# Side-chain choices in a minibinder for an FMN reductase

The target is an NADPH-dependent FMN reductase from Gammaproteobacteria.

Target sequence: MKKILAVSASNSKNSINRTLLELASSKVEGYGVTMLDIRDYPMPFFSLDREENEGHPETAKQVRALFAEYDAFIISSPEHNGSMPAEFKNLIDWVSRLGDLQNPMFATNKPVFLLSTSPGPRGGTTNLQALTQLMPFWGADVRGSYSLGSFYDYFINGKLNAEKEQELTHSVTSFINGL

Starting minibinder: GVVLNEEEALRELLRAILEESEDGDYDFHEDLVRRVRENADEMEAKLSRYPPRVAEALRALIDAYRR

Modelled complex:
């Protein structure tokens, strides 16, 4: 049975993007799902000088092993200045040092589904576009995404309204059925 | 508490948004301000949907707008 890694790319304790990830993960049937919170894998800022002097963080080795163990990914990320959180990019930078050209961190062309949400209407769409462009360089096959703008209009008392619930379910189920 | 004029309430709303959300997306602030100006009664009915400090600041803006 294939395994899915659900990655929360938020660097915040309280994250609507993690809430959206949890909602999406709850719709996965027939696969084992494990949650990864990047806040559990702290890493110093990447530099070539630090790599030379200190080697690779143990947390980077742990994340690389997790990425290798799982068959597909659901990644939820807030939008920070048009892109992903700096701490998520730093994690990617370190983990990439542990691969090679034949084994990038999401090799071999592993399926990825992307999520982003925001309190305002834009729903992290610029971030989703940026991630979709970048992830093939990391060895991934981005197969879909879901953007939820105006989170607080639609997520009330722990639930999405019926329309957004249906949209999310359809998007996640489509991804799962294509695995 | 303190009664805020409109300019003060706008500033407190932005501060609350920056404190309560994981990014400081200014389109949320602009959207809420527009919605208060267009229909303050509707926004007042929806205050409980927002994080507490955002809701409190939004209440202050509604009150200031109505004066």
């Amino acid at each position: 049975m294939k395994k899915i890694l659900a990655v929360s790319a938020s660097n915040s304790k309280n994250s609507i993007n993690r809430t959206l990830l949890e909602l999406a993960s709850s719709k996965v049937e027939g696969y084992g799902v494990t949650m990864l919170d990047i806040r559990d894998y702290p890493m110093p800022f990447f530099s070539l000088d630090r790599e030379e002097n200190e080697g690779h963080p143990e947390t980077a080795k742990q994340v690389r092993a997790l990425f290798a163990e799982y068959d597909a990914f659901i990644i939820s990320s807030p939008e920070h200045n048009g892109s992903m959180p700096a701490e998520f990019k730093n994690l990617i930078d370190w983990v990439s040092r542990l691969g090679d050209l034949q084994n990038p961190m999401f090799a071999t062309n592993k399926p990825v589904f992307l999520l982003s949400t925001s309190p305002g209407p834009r729903g992290g769409t610029t971030n989703l576009q940026a991630l979709t462009q970048l992830m093939p360089f990391w060895g991934a096959d981005v197969r879909g995404s879901y953007s939820l703008g105006s989170f607080y209009d639609y997520f009330i008392n722990g639930k999405l309204n019926a329309e957004k619930e249906q949209e999310l379910t359809h998007s996640v189920t489509s991804f799962i059925n294509g695995l | 508490g303190v009664v805020l004029n409109e300019e003060e309430a706008l500033r407190e709303l932005l501060r609350a948004i920056l404190e309560e959300s994981e990014d400081g997306d200014y389109d949320f602030h602009e959207d809420l301000v527009r919605r208060v100006r267009e229909n303050a009664d509707e926004m007042e009915a929806k205050l409980s949907r927002y994080p507490p400090r955002v809701a409190e600041a939004l209440r202050a803006l509604i009150d200031a707008y109505r004066r």

All structures and effects described here come from a structural model, so they are plausible predictions that no experiment has checked.

## The second helix and the loop after the third

The first design changes F to I at position 28, in the binder's second helix, where the phenylalanine rests against target P119 and G120. The modelled interaction gets much weaker, and the starting binder remains the parent sequence, the one on which further substitutions are made. The variant has no reliable placement on the target. In this background, a flat ring may settle against proline and glycine more readily than a branched side chain does.

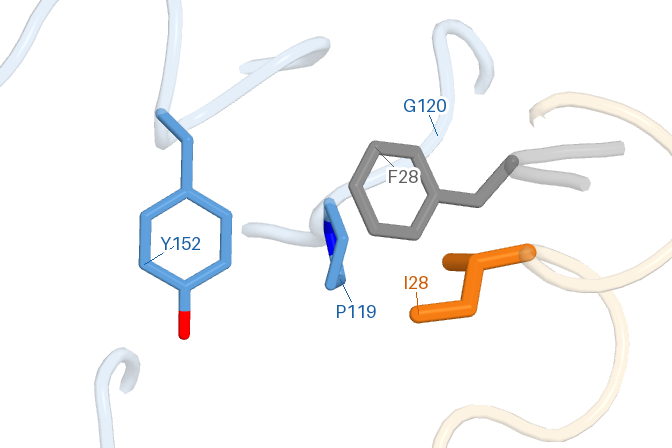
F to I at binder position 28, with the old side chain in gray, the new one in orange, and target P119, G120 and Y152 in blue. Here and below, any dashes link polar atoms that lie close in one sampled model; a bond that most other predictions lack is treated as absent in the text.

Changing F to N at position 28 replaces the same ring over target P119 and G120 with an amide. This also greatly weakens the modelled interaction, so the parent sequence stands. No dependable bound arrangement emerges, possibly because a small polar group covers this largely nonpolar patch poorly.

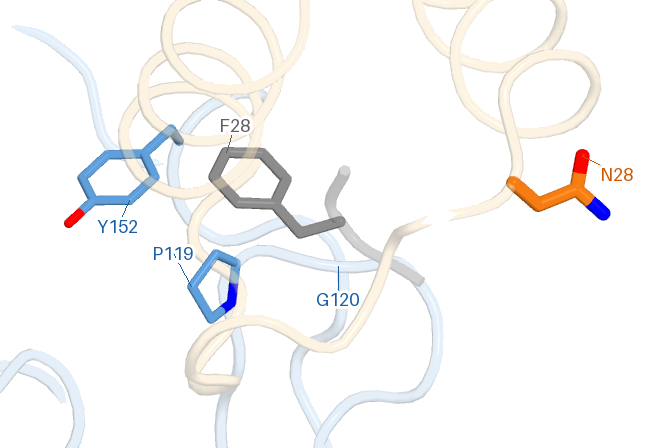
F to N at position 28, overlaid on the parent's pose beside target P119, G120 and Y152.

In the loop after the third helix, a design combines Y to V at position 50 with P to M at position 51. Both original residues lie against target Y152, and binder Y50 also hydrogen-bonds to target D153. The modelled interaction becomes far weaker, and the pair is dropped. The binder's placement is uncertain. Losing either the aromatic surface or proline's stiffness could be responsible.

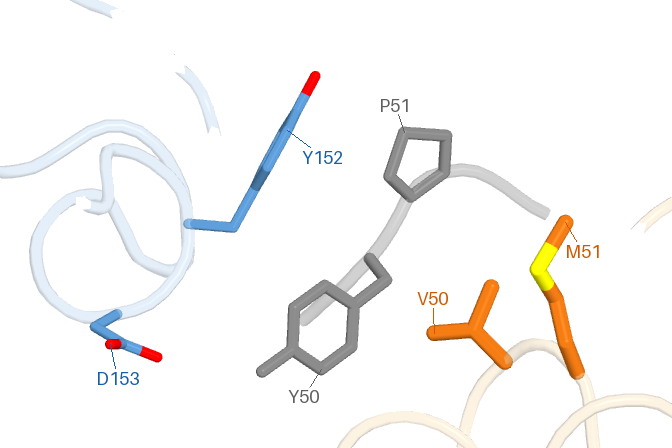
Y to V at position 50 and P to M at position 51, overlaid on the parent's pose beside target Y152 and D153.

## The loop before the second helix, and the helices around it

The next design changes D to P at position 23, a loop position where aspartate only grazes target E79 and H80. The modelled interaction gets much stronger, and this becomes the parent sequence. Binder P23 sits against target H80 and forms a backbone-to-backbone hydrogen bond with target N81. Farther away, binder R49 gains a hydrogen bond to the backbone of target D153. Proline probably steadies a useful loop shape while removing a negative charge near E79.

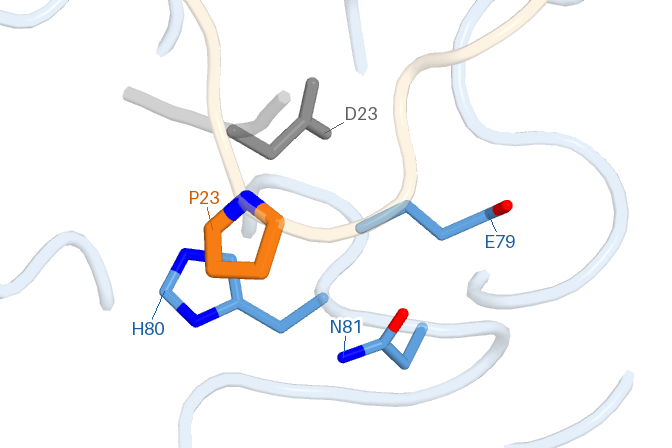
D to P at position 23, with target E79, H80 and N81.

A to V at position 16 is then paired with R to N at position 49. Binder A16, in the first helix, has no lasting target contact, while R49, in the third, touches target I156 and bonds to the backbone of D153. The result is a stronger modelled interaction, and both substitutions enter the parent sequence. V16 still makes no steady contact, and N49 keeps the I156 contact without the hydrogen bond. These contacts do not explain the gain, and neither substitution can take sole credit.

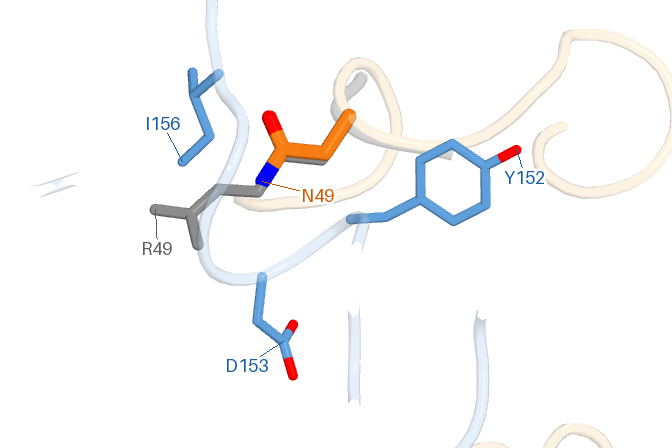
R to N at position 49, with target Y152, D153 and I156.

Another design changes P to D at position 23 and N to D at position 49. The proline engages target H80 and N81, and the asparagine touches target I156. The modelled interaction weakens sharply, and neither is kept. Binder D49 still touches I156, while D23 bonds to the backbone of N81 but presses against the similarly charged target E79. Binder E22 loses its packing and hydrogen bond with target H80, and binder Y50 loses its bond to target D153. Repulsion and a looser loop would fit the earlier result at position 23, although D49 may contribute.

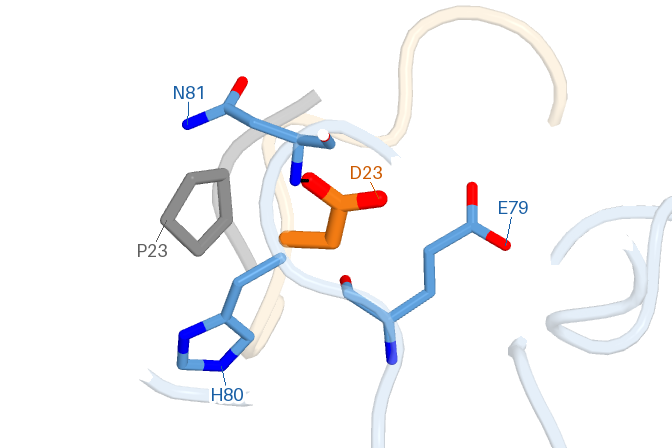
P to D at position 23, with target E79, H80 and N81.

## The contacts around target D153 and the supporting helices

R to Y at position 35 comes together with Y to I at position 50. Binder R35, in the second helix, forms a salt bridge with target D153, while Y50 bonds to that same aspartate and leans on target Y152. A much weaker modelled interaction follows, and the parent sequence is retained. The variant cannot be placed with confidence. Both designs that replace Y50 fare badly, suggesting that its ring matters, but each carries another substitution, which here removes a complementary charge.

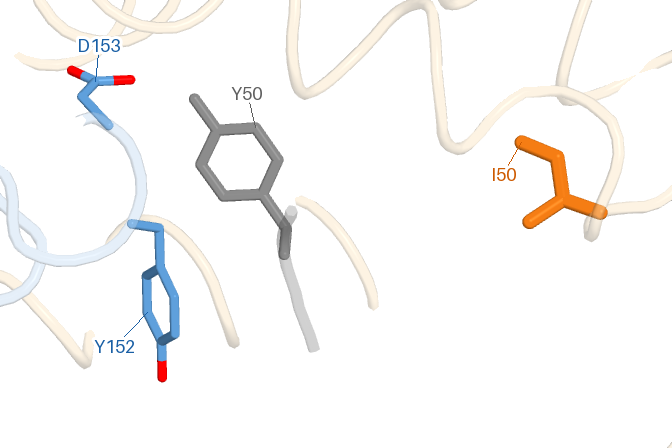
Y to I at position 50, overlaid on the parent's pose beside target Y152 and D153.

In the fourth helix, V to I at position 54 and A to L at position 60 alter residues with no regular target contact. The modelled interaction is about the same, and the parent sequence stays. The larger side chains do not engage the target either, which probably explains the lack of effect.

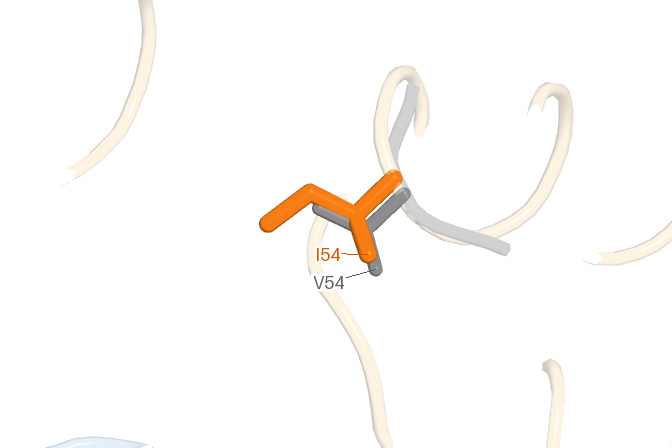
V to I at position 54, with no target residue near enough to draw.

D to A at position 41 changes a third-helix residue that also lacks a steady target contact. The modelled interaction gets far weaker, so the aspartate is kept. Alanine makes no lasting contact, but the binder shifts on the target. Direct contacts offer no explanation; D41 may help maintain the binder's own shape or charge balance.

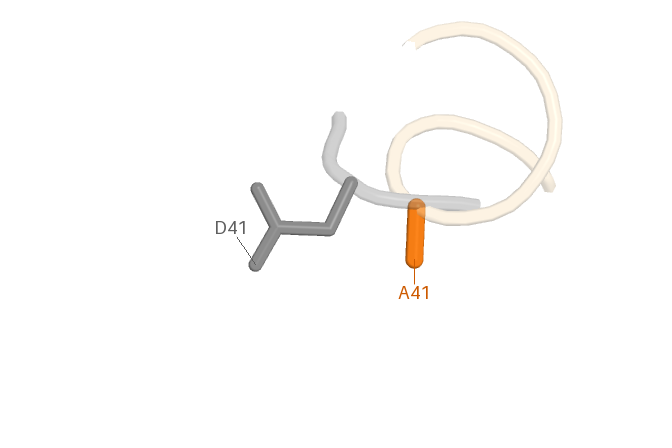
D to A at position 41, with the parent overlaid on the new pose and no target residue near enough to draw.

## The second helix, nearby loop and outer scaffold

With F to V at position 28, a short branched side chain replaces the ring lying on target P119 and G120. The modelled interaction weakens, and phenylalanine stays. Valine reaches P119 but not G120. Elsewhere, binder K46 gains a salt bridge with target D153, and binder N49 now touches target Y152 and hydrogen-bonds to its backbone. These additions apparently fail to make up for poorer coverage of the patch.

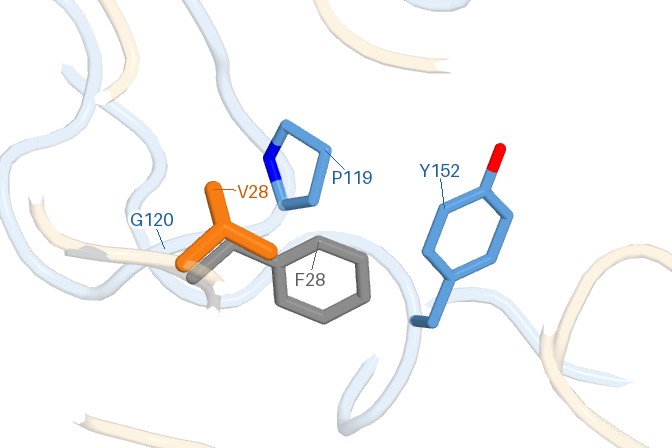
F to V at position 28, with target P119, G120 and Y152.

The following design joins M to A at position 43, in the third helix, with A to L at position 60. Neither original residue consistently meets the target. The modelled interaction is essentially unchanged, and the pair is not adopted. The new residues form no steady contacts, and binder Y50 loses its hydrogen bond to target D153, suggesting that this bond alone is dispensable.

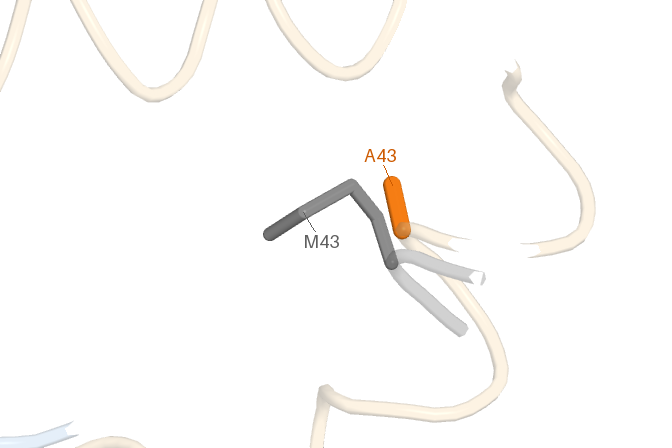
M to A at position 43, with no target residue close enough to show.

Near the binder's N terminus, V to L at position 2 replaces a loop residue with no persistent target contact. The modelled interaction holds about level, leaving the parent sequence in place. Leucine also stays out of the interface, so its extra carbon probably has little to act on.

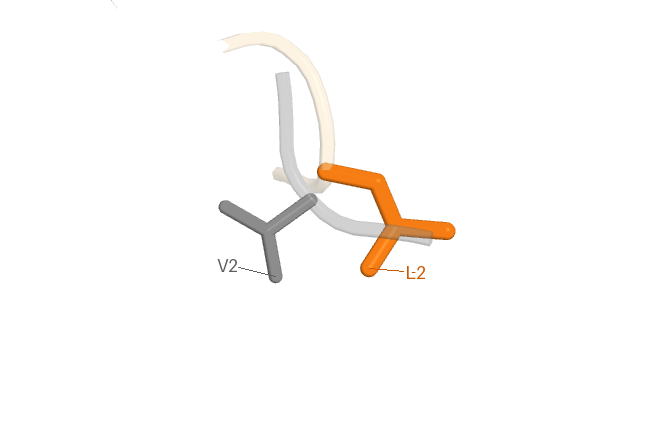
V to L at position 2, with no target residue close enough to show.

G to P at position 24 alters the loop residue next to binder P23, a glycine that only brushes target N81. The modelled interaction becomes much weaker, and the design is set aside. Proline does pack against N81, and binder E22 gains a hydrogen bond to target S12, so the contacts do not account for the loss. The loop may need backbone angles that glycine allows and proline forbids.

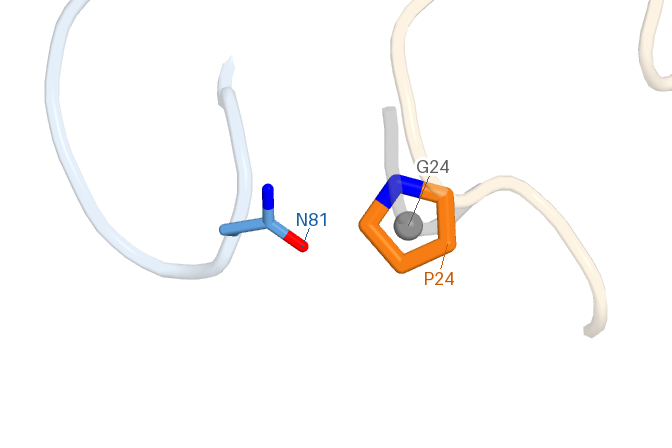
G to P at position 24, with target N81.

F to I at position 28 is now made in the parent sequence carrying V16, P23 and N49, where the ring still covers target P119 and G120. This time the modelled interaction hardly changes, and F28 is retained. Isoleucine touches both residues, and binder E22 gains a hydrogen bond to target S12. Since the same substitution was very costly in the starting binder, the intervening changes probably make the interface more tolerant.

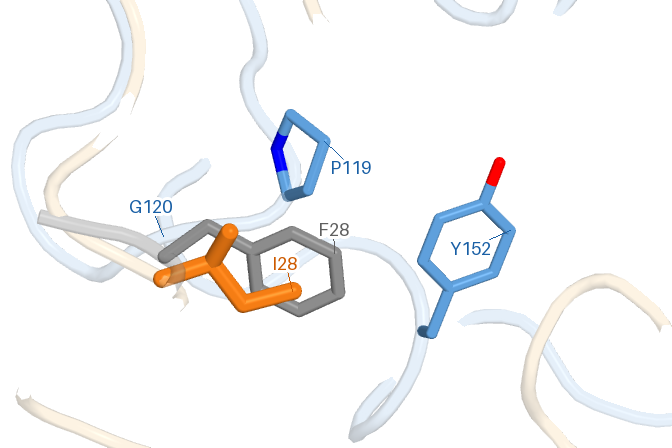
F to I at position 28 in the updated parent sequence, with target P119, G120 and Y152.

V to R at position 2 and E to R at position 6 change residues in the N-terminal loop and first helix, neither in steady contact with the target. There is no appreciable change in the modelled interaction, and neither is carried forward. The arginines find no lasting partners on the target, so the added positive charge is probably too remote to matter.

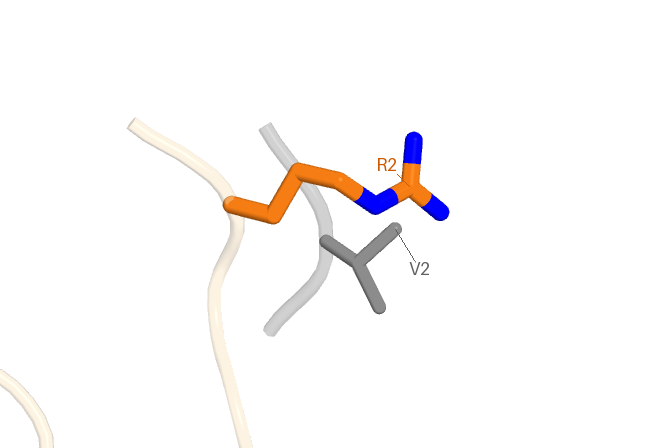
V to R at position 2, with no target residue near enough to draw.

## The interface as a whole

The best design carries A to V at position 16, D to P at position 23 and R to N at position 49. Its modelled interaction is much stronger than the starting binder's, and its interface is predicted with confidence.

Best sequence: GVVLNEEEALRELLRVILEESEPGDYDFHEDLVRRVRENADEMEAKLSNYPPRVAEALRALIDAYRR

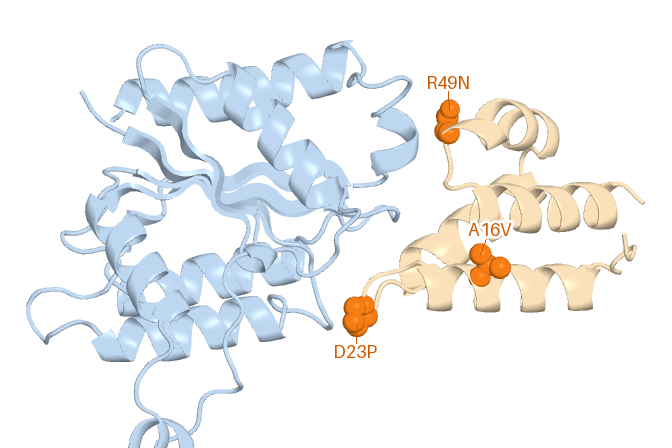
The whole final complex, with the target in pale blue, the binder in pale orange, and side chains that differ from the start as orange spheres.

At the target's P78 to N81 loop, the predictions favor binder E22 against P78 and H80, proline at position 23, and glycine at position 24. Along target P119 to R122, they favor a hydrophobic residue at binder position 28 that reaches both P119 and G120. Phenylalanine serves in both backgrounds, and isoleucine only in the improved one. Binder D27 and D31 also contact this stretch, though they, like E22, are never varied.

Around target Y152, D153 and I156, the favored arrangement has a positive charge at binder position 35, aromatic Y50 beside P51, and neutral N49, although all this evidence comes from paired substitutions. The predictions argue against aspartate at position 23, proline at 24, small or polar side chains at 28, and alanine in place of D41. Extra bulk or positive charge at the outlying positions tried brings no predicted gain.